# A nanobody against a Bacillota N-acetyltransferase

Target, an N-acetyltransferase from Bacillota (possibly one domain of it): MKDSIIIRTEKEKEYREVENLVRESFWNVYRPGCLEHYVLHQLRKDAAFVPELDFVMEMGEQIIGQNMFMKAEIQADDGRKIPIMTMGPICIAPNLKRKGYGKILLDYSLEQAKELGCGAICMEGNIDFYGKSGYKRDWT

Starting binder, a 115-residue nanobody: EVQLVESGGGLVQTGDSLRLSCAASGSLDGVYSMAWFRQAPGKQRELVARVTRNGNTSYADFAKVRFTISRDTAKQTVYLQMSSLRPEDTAVYYCAVLSIPRDYWGQGTQVTVSS

Computed backbone of the complex, before any changes:
Amino acid sequence: MKDSIIIRTEKEKEYREVENLVRESFWNVYRPGCLEHYVLHQLRKDAAFVPELDFVMEMGEQIIGQNMFMKAEIQADDGRKIPIMTMGPICIAPNLKRKGYGKILLDYSLEQAKELGCGAICMEGNIDFYGKSGYKRDWT
Amino acid sequence: EVQLVESGGGLVQTGDSLRLSCAASGSLDGVYSMAWFRQAPGKQRELVARVTRNGNTSYADFAKVRFTISRDTAKQTVYLQMSSLRPEDTAVYYCAVLSIPRDYWGQGTQVTVSS
Repeated sequence: MKDSIIIRTEKEKEYREVENLVRESFWNVYRPGCLEHYVLHQLRKDAAFVPELDFVMEMGEQIIGQNMFMKAEIQADDGRKIPIMTMGPICIAPNLKRKGYGKILLDYSLEQAKELGCGAICMEGNIDFYGKSGYKRDWT
Repeated sequence: EVQLVESGGGLVQTGDSLRLSCAASGSLDGVYSMAWFRQAPGKQRELVARVTRNGNTSYADFAKVRFTISRDTAKQTVYLQMSSLRPEDTAVYYCAVLSIPRDYWGQGTQVTVSS
């Protein structure tokens, strides 16, 4: 049988394994070393963290990917605070990059966020970069 | 519309146990977690433990061995069982319902652990 791809929510017992995946995926990408795994460790403790949108991707029984969401707000021109979510960081194991797994995880994650009533998602980095993922929501 | 009432705090000695309770009034719809946070004087509020609507729990590192979160779904009540209390556990403990789009917070209950 072929190994199946499964996306599910992260379990607490997997926190260290997932942090190691993030550390390996971002090592020296943005700076010497890596901070993203430390940031992930802290974000899980934040009230804005959404456990139901904290995903791991398994292949066979190995965790090969991770994505997560946080609650956030933007301020409308009239001063109203509009609820949104931020997504990311998203990662795939370095040896499995550029094989389509990232898109599978991204598409699943966005569909799940929509099902939970998320009206808008902001991806880390600039909007033009993440807006090319095929997700579009007008937030007014 | 959701109101949270904490109880069970107080003054205890090192090594004692305490059980905190928090009852939510009003309707809780959709996806949410119930959680305990604490804030000691001069420190930032920090997560102690969280339980999702489906019963999945998670704990801060300092709480993993000594504290247990549980809930009674029918009563919309969350509990924090604290064991082997230490002076560094002294803080105001807050109950929270963490939901989409907004969170609800209780007023807090003081826990003081003397040496």

The target site spans helical residues (Glu12, Tyr15, His41, Arg44, Lys45, Leu116), a loop stretch from Asp46 to Glu52, and the strand residues Lys71 and Met85. The binder meets it with all three CDR loops, while its framework residues Phe37 and Trp105 rest on target Ala47. Numbering is sequential along each chain and follows no antibody scheme.

Every structure and binding outcome here is predicted by a model, and none is measured. Each variant is built on the current lead and compared with it.

## CDR3 and CDR2 across the site

The first variant has glutamate in place of binder Ser99, whose backbone hydrogen-bonds to target Lys71. It scores below the starting design, and the model cannot place it with confidence. An acid near a lysine looks attractive, but binder Asp103 already pairs with Lys71, and a second one may crowd that arrangement.

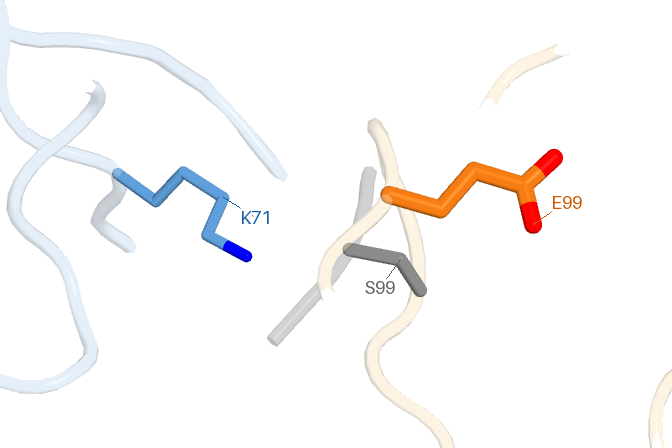
Glutamate in place of binder Ser99 near target Lys71, with the old side chain gray, the new one orange and target residues blue. Here and below, any dashes link polar atoms that lie close in one sampled model; only those that persist from model to model count as bonds in the text.

Next come arginine in place of binder Thr52, which lies against target Pro51, and alanine in place of Ile100, which contacts target Met85 and Leu116. The modelled interaction gets much weaker, with no reliable pose. Arginine may be too bulky and alanine too small to cover the nonpolar patch, though their effects cannot be separated.

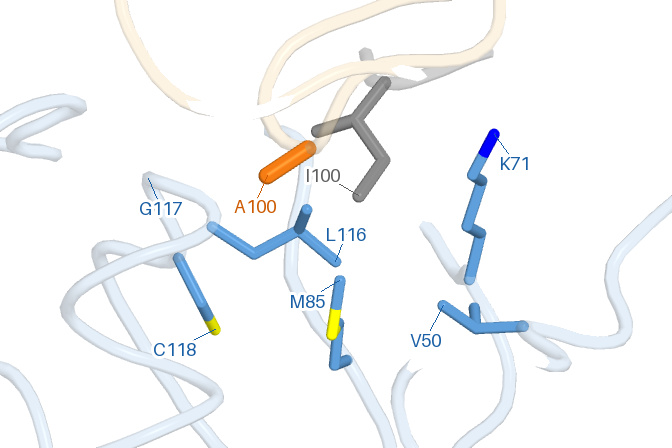
Alanine in place of binder Ile100, with target Val50, Lys71, Met85 and Leu116.

In CDR2, threonine goes in place of Ser58, which touches target Glu12, and tryptophan in place of Tyr59, whose backbone hydrogen-bonds to that glutamate. This variant scores above the start and becomes the current lead. Thr58 only grazes target Tyr15 and Arg44, and Trp59 has no consistent partner. Binder Arg50 stops packing against target Phe49 and trades its hydrogen bond with the Asp46 backbone for one with the Phe49 backbone. These contacts do not explain the gain.

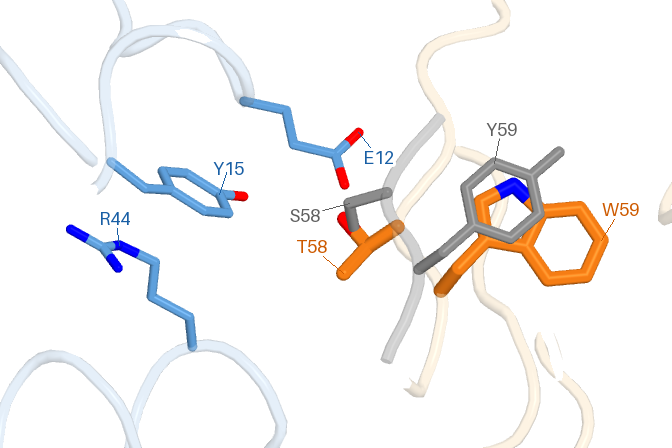
Threonine in place of binder Ser58 and tryptophan in place of Tyr59, with target Glu12, Tyr15 and Arg44.

Serine then returns in place of binder Thr58, a light contact for target Tyr15 and Arg44, alongside phenylalanine in place of Pro101, which rests on target Pro83. The modelled interaction gets weaker, so the current lead stays. Ser58 brushes target Glu12 and Tyr15, Phe101 lies against target Gly117, and binder Arg50 loses its bond to the Phe49 backbone. Either mutation could be responsible.

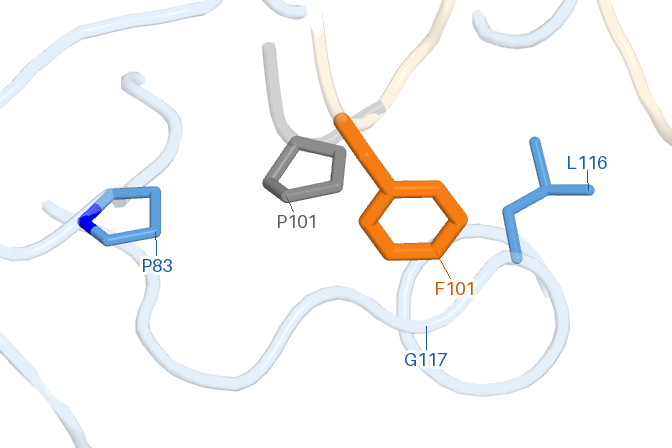
Phenylalanine in place of binder Pro101, with target Pro83, Leu116 and Gly117.

## The Asp46–Glu52 loop, Lys71 and Leu116

Binder Val31 contacts target Glu52 and Leu116, while Arg50 bonds to the target's Phe49 backbone and lies on Pro51. With glycine in place of Val31 and histidine in place of Arg50, the variant scores far below the current lead. Its position on the target is uncertain. Glycine offers no side chain for packing, and histidine probably lacks the reach to bond with the loop's backbone.

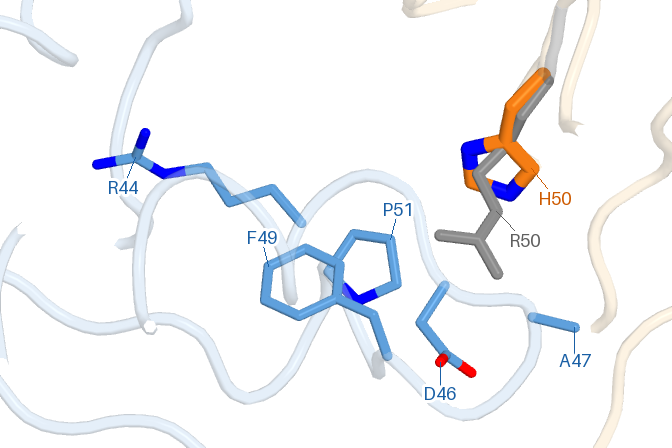
Histidine in place of binder Arg50, laid onto the earlier design's pose, with target Arg44, Asp46, Phe49 and Pro51.

Both binder partners of target Lys71 change next: glutamate in place of Ser99, the backbone hydrogen-bond partner, and glutamate in place of Asp103, the salt-bridge partner. The result is a much weaker modelled interaction and no dependable pose. Position 103 keeps its charge, so supplying acids is evidently not enough. Side-chain length and spacing around Lys71 probably matter too.

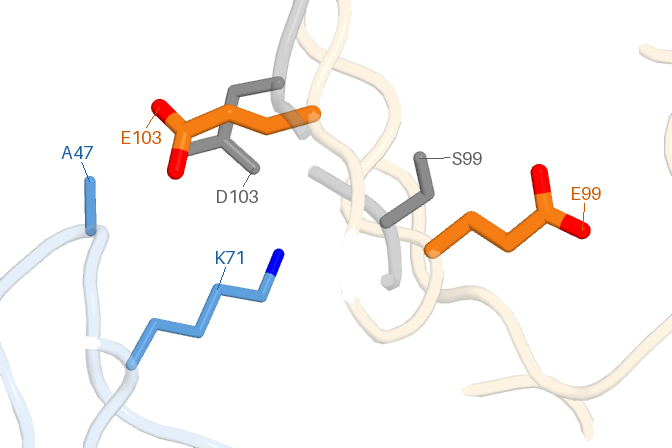
Glutamates in place of binder Ser99 and Asp103, with target Ala47 and Lys71.

A single mutation puts glutamine in place of binder Ile100, the residue against target Met85 and Leu116. It scores far below the current lead, and the model settles on no clear complex. A polar amide likely suits this greasy patch poorly, since burying it costs hydrogen bonds to water.

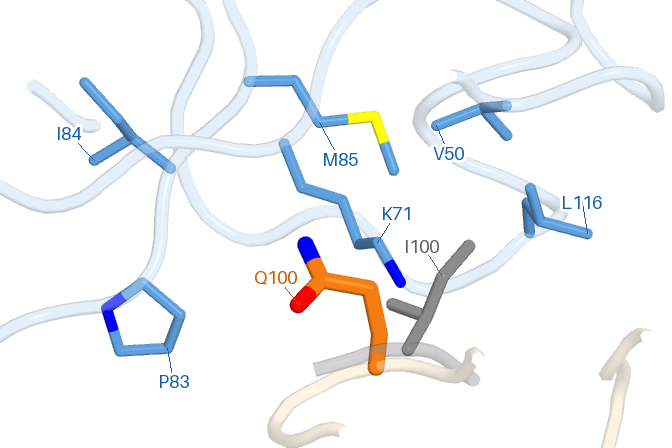
Glutamine in place of binder Ile100, with target Val50, Pro83, Met85 and Leu116.

With lysine in place of binder Val31, which touches target Glu52 and Leu116, the modelled interaction is about unchanged, and the current lead is kept. Lys31 still contacts Leu116, plausibly through its hydrocarbon stem, but forms no salt bridge with Glu52. Binder Ser33 gains a hydrogen bond to Glu52, and Arg50 switches from the target's Phe49 backbone to that of Arg44.

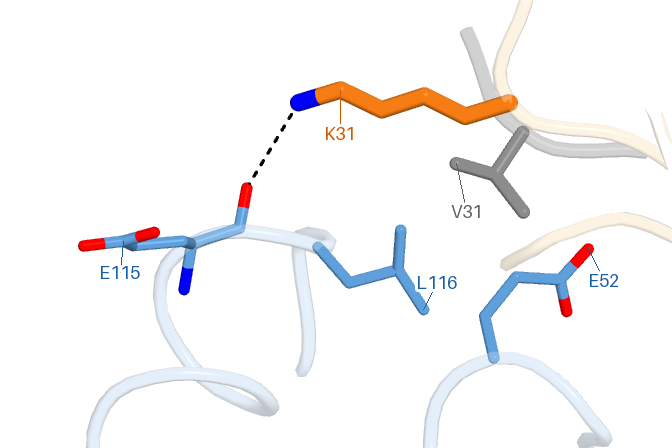
Lysine in place of binder Val31, with target Glu52, Glu115 and Leu116.

Binder Arg50 and Thr52 both lie on target Pro51, and the arginine also bonds to the Phe49 backbone. Phenylalanine in place of Arg50, together with serine in place of Thr52, scores far below the current lead. No trustworthy pose emerges. A phenyl ring cannot donate the hydrogen bond, and serine lacks threonine's methyl group, so either loss could contribute.

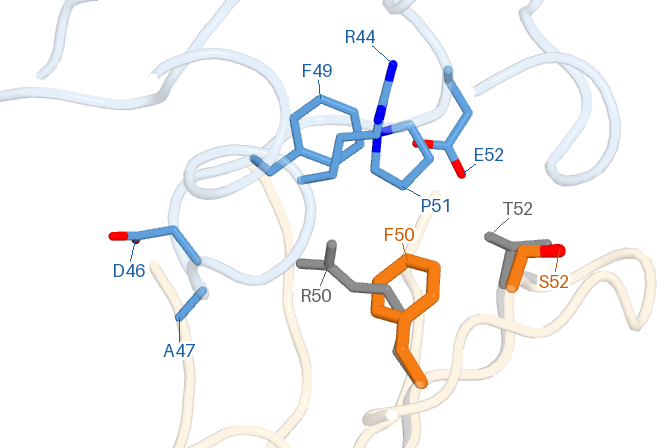
Phenylalanine in place of binder Arg50 and serine in place of Thr52, laid onto the earlier design's pose, with target Asp46, Phe49, Pro51 and Glu52.

Isoleucine goes in place of binder Leu98, which sits against target Ala47. The modelled interaction gets much weaker, and the binder's placement becomes unclear. The two residues are isomers, so shape is the likely cause: branching next to the backbone may spoil the fit or distort CDR3.

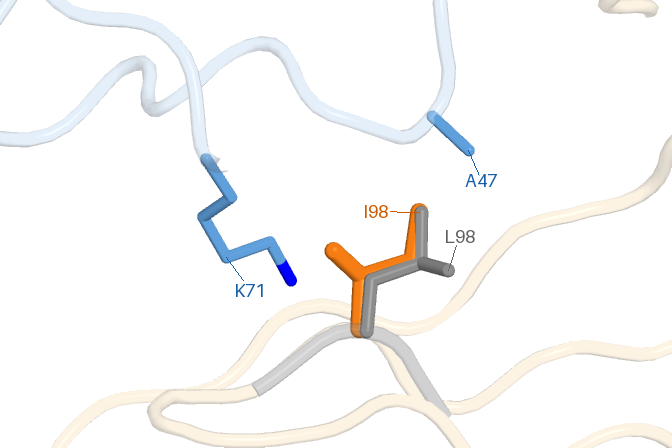
Isoleucine in place of binder Leu98, with target Ala47 and Lys71.

Another CDR3 variant has valine in place of Ile100, the contact for target Met85 and Leu116, and serine in place of Asp103, the salt-bridge partner of target Lys71. It falls far below the current lead and cannot be positioned reliably. It shortens a nonpolar contact and removes a charge pair at once, so the share of each is unknown.

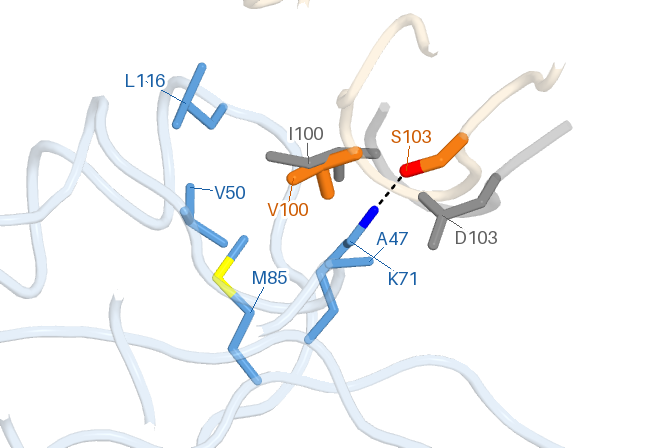
Valine in place of binder Ile100 and serine in place of Asp103, with target Lys71, Met85 and Leu116.

## Around Glu52, Glu12 and Tyr15

In CDR1, asparagine goes in place of Tyr32, which only skims target Glu52. The modelled interaction gets stronger, and this variant becomes the current lead. Asn32 has just as little contact, but binder Arg50 regains its packing against target Phe49 and moves its hydrogen bond to the Arg44 backbone. The benefit is probably indirect, perhaps through the shape of CDR1. The bond switch alone is an unlikely explanation, since the Lys31 variant shows it without a gain.

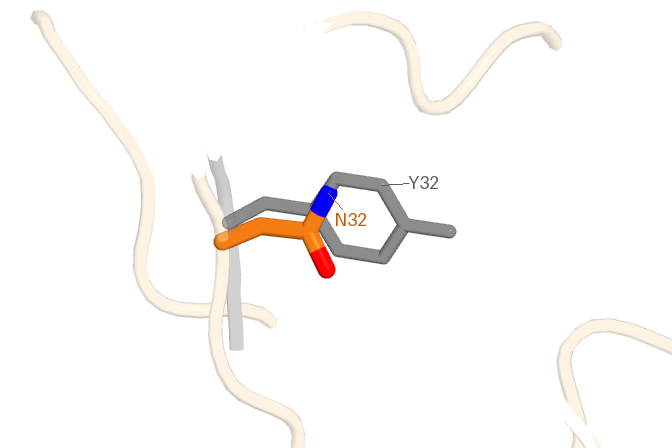
Asparagine in place of binder Tyr32, with no target residue near enough to be drawn.

The next variant has histidine in place of binder Trp59, now in faint contact with target Glu12, and phenylalanine in place of Pro101, which rests on target Pro83. It scores above the current lead and replaces it. His59 hydrogen-bonds to Glu12 through both backbone and side chain, and binder Thr57 joins in, while Lys64 loses its salt bridge to that glutamate. Phe101 again lies against target Gly117. Hydrogen-bond donors suit a carboxylate, so His59 is a plausible source of the gain. Phe101 has now appeared in both a weaker and a stronger prediction, leaving its own effect unresolved.

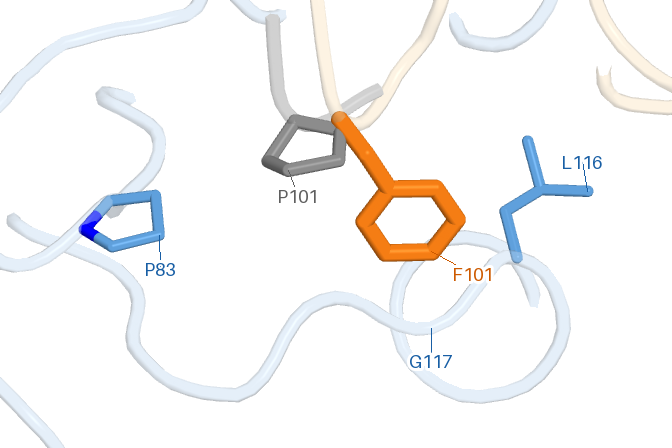
Phenylalanine in place of binder Pro101, with target Pro83, Leu116 and Gly117.

Binder Thr58 now packs against target Tyr15 and hydrogen-bonds to it, and Asp103 still pairs with target Lys71. Lysine in place of Thr58 plus serine in place of Asp103 makes the modelled interaction much weaker. The model offers no firm pose. Lysine would bring positive charge near target Arg44 and Lys45, but the missing salt bridge could also account for the drop.

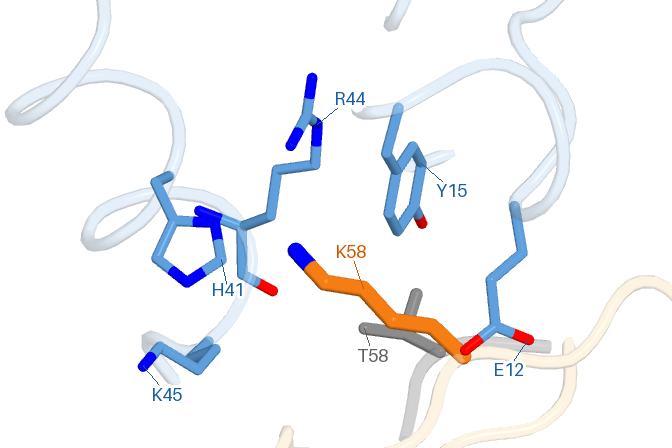
Lysine in place of binder Thr58, laid onto the earlier design's pose, with target Glu12, Tyr15, His41, Arg44 and Lys45.

## Pro51, Ala47 and Leu116

Isoleucine goes in place of binder Thr52, on target Pro51, and valine in place of Leu98, on target Ala47. This variant scores far below the current lead, with no well-defined complex. Valine branches next to the backbone as isoleucine does, which fits the earlier result at position 98, though Ile52 may also contribute.

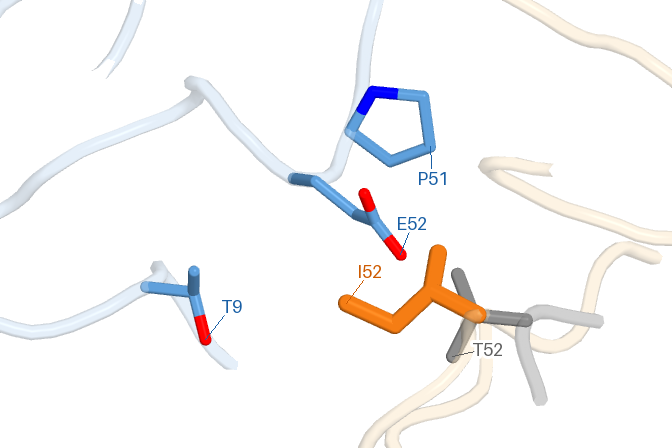
Isoleucine in place of binder Thr52, with target Thr9, Pro51 and Glu52.

Lysine in place of binder Val31, still against target Glu52 and Leu116, is tried again on the current lead. The two designs score about level, and valine stays. Lys31 once more keeps only the Leu116 contact, suggesting that this position tolerates a longer side chain without profiting from its charge.

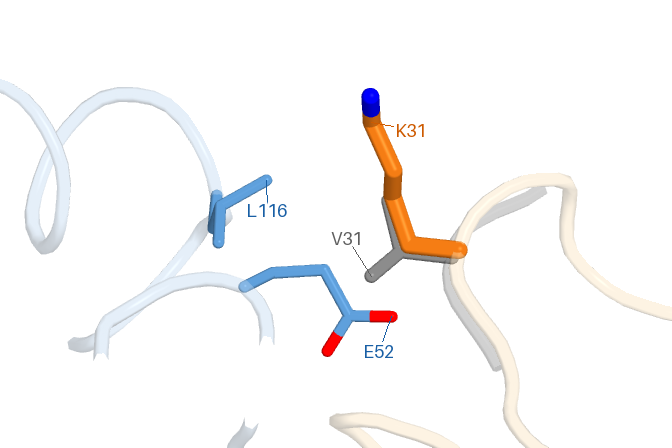
Lysine in place of binder Val31, with target Glu52 and Leu116.

## What the target wants from a binder

The best design overall carries Asn32, Thr58, His59 and Phe101. It scores far above the start, and its interface is predicted with confidence.

Final sequence: EVQLVESGGGLVQTGDSLRLSCAASGSLDGVNSMAWFRQAPGKQRELVARVTRNGNTTHADFAKVRFTISRDTAKQTVYLQMSSLRPEDTAVYYCAVLSIFRDYWGQGTQVTVSS

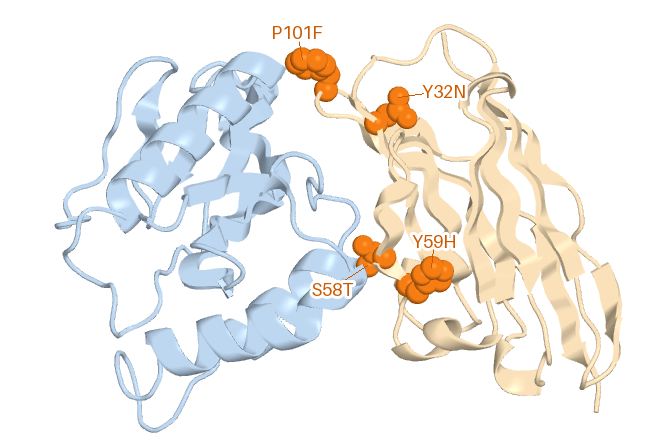
The final complex, with the target pale blue, the binder pale orange and side chains that differ from the start as orange spheres.

The predictions favor keeping the nonpolar contacts of CDR3: leucine at binder position 98 against target Ala47, flanked by framework Phe37 and Trp105, and isoleucine at 100 against target Met85 and Leu116. They also favor Ser99 and Asp103 at target Lys71. Along the target's Arg44–Pro51 stretch, they favor a long hydrogen-bond donor, binder Arg50, with compact Thr52 beside it. The evidence for positions 50, 52 and 103 comes only from paired mutations.

The predicted gains come from changes in CDR1 and from variants that alter CDR2. The best design has asparagine at binder position 32 and the polar side chains Thr57, Thr58 and His59 facing target Glu12 and Tyr15, with Asp61 bonding to target His41. Binder position 31 accepts valine or lysine against target Leu116, and Phe101 is compatible with the site without a demonstrated benefit of its own.

The predictions argue against glutamate at binder position 99, branching next to the backbone at 98 and a polar amide at 100. Less directly, they also discourage shrinking Ile100 or giving up Arg50 or Asp103.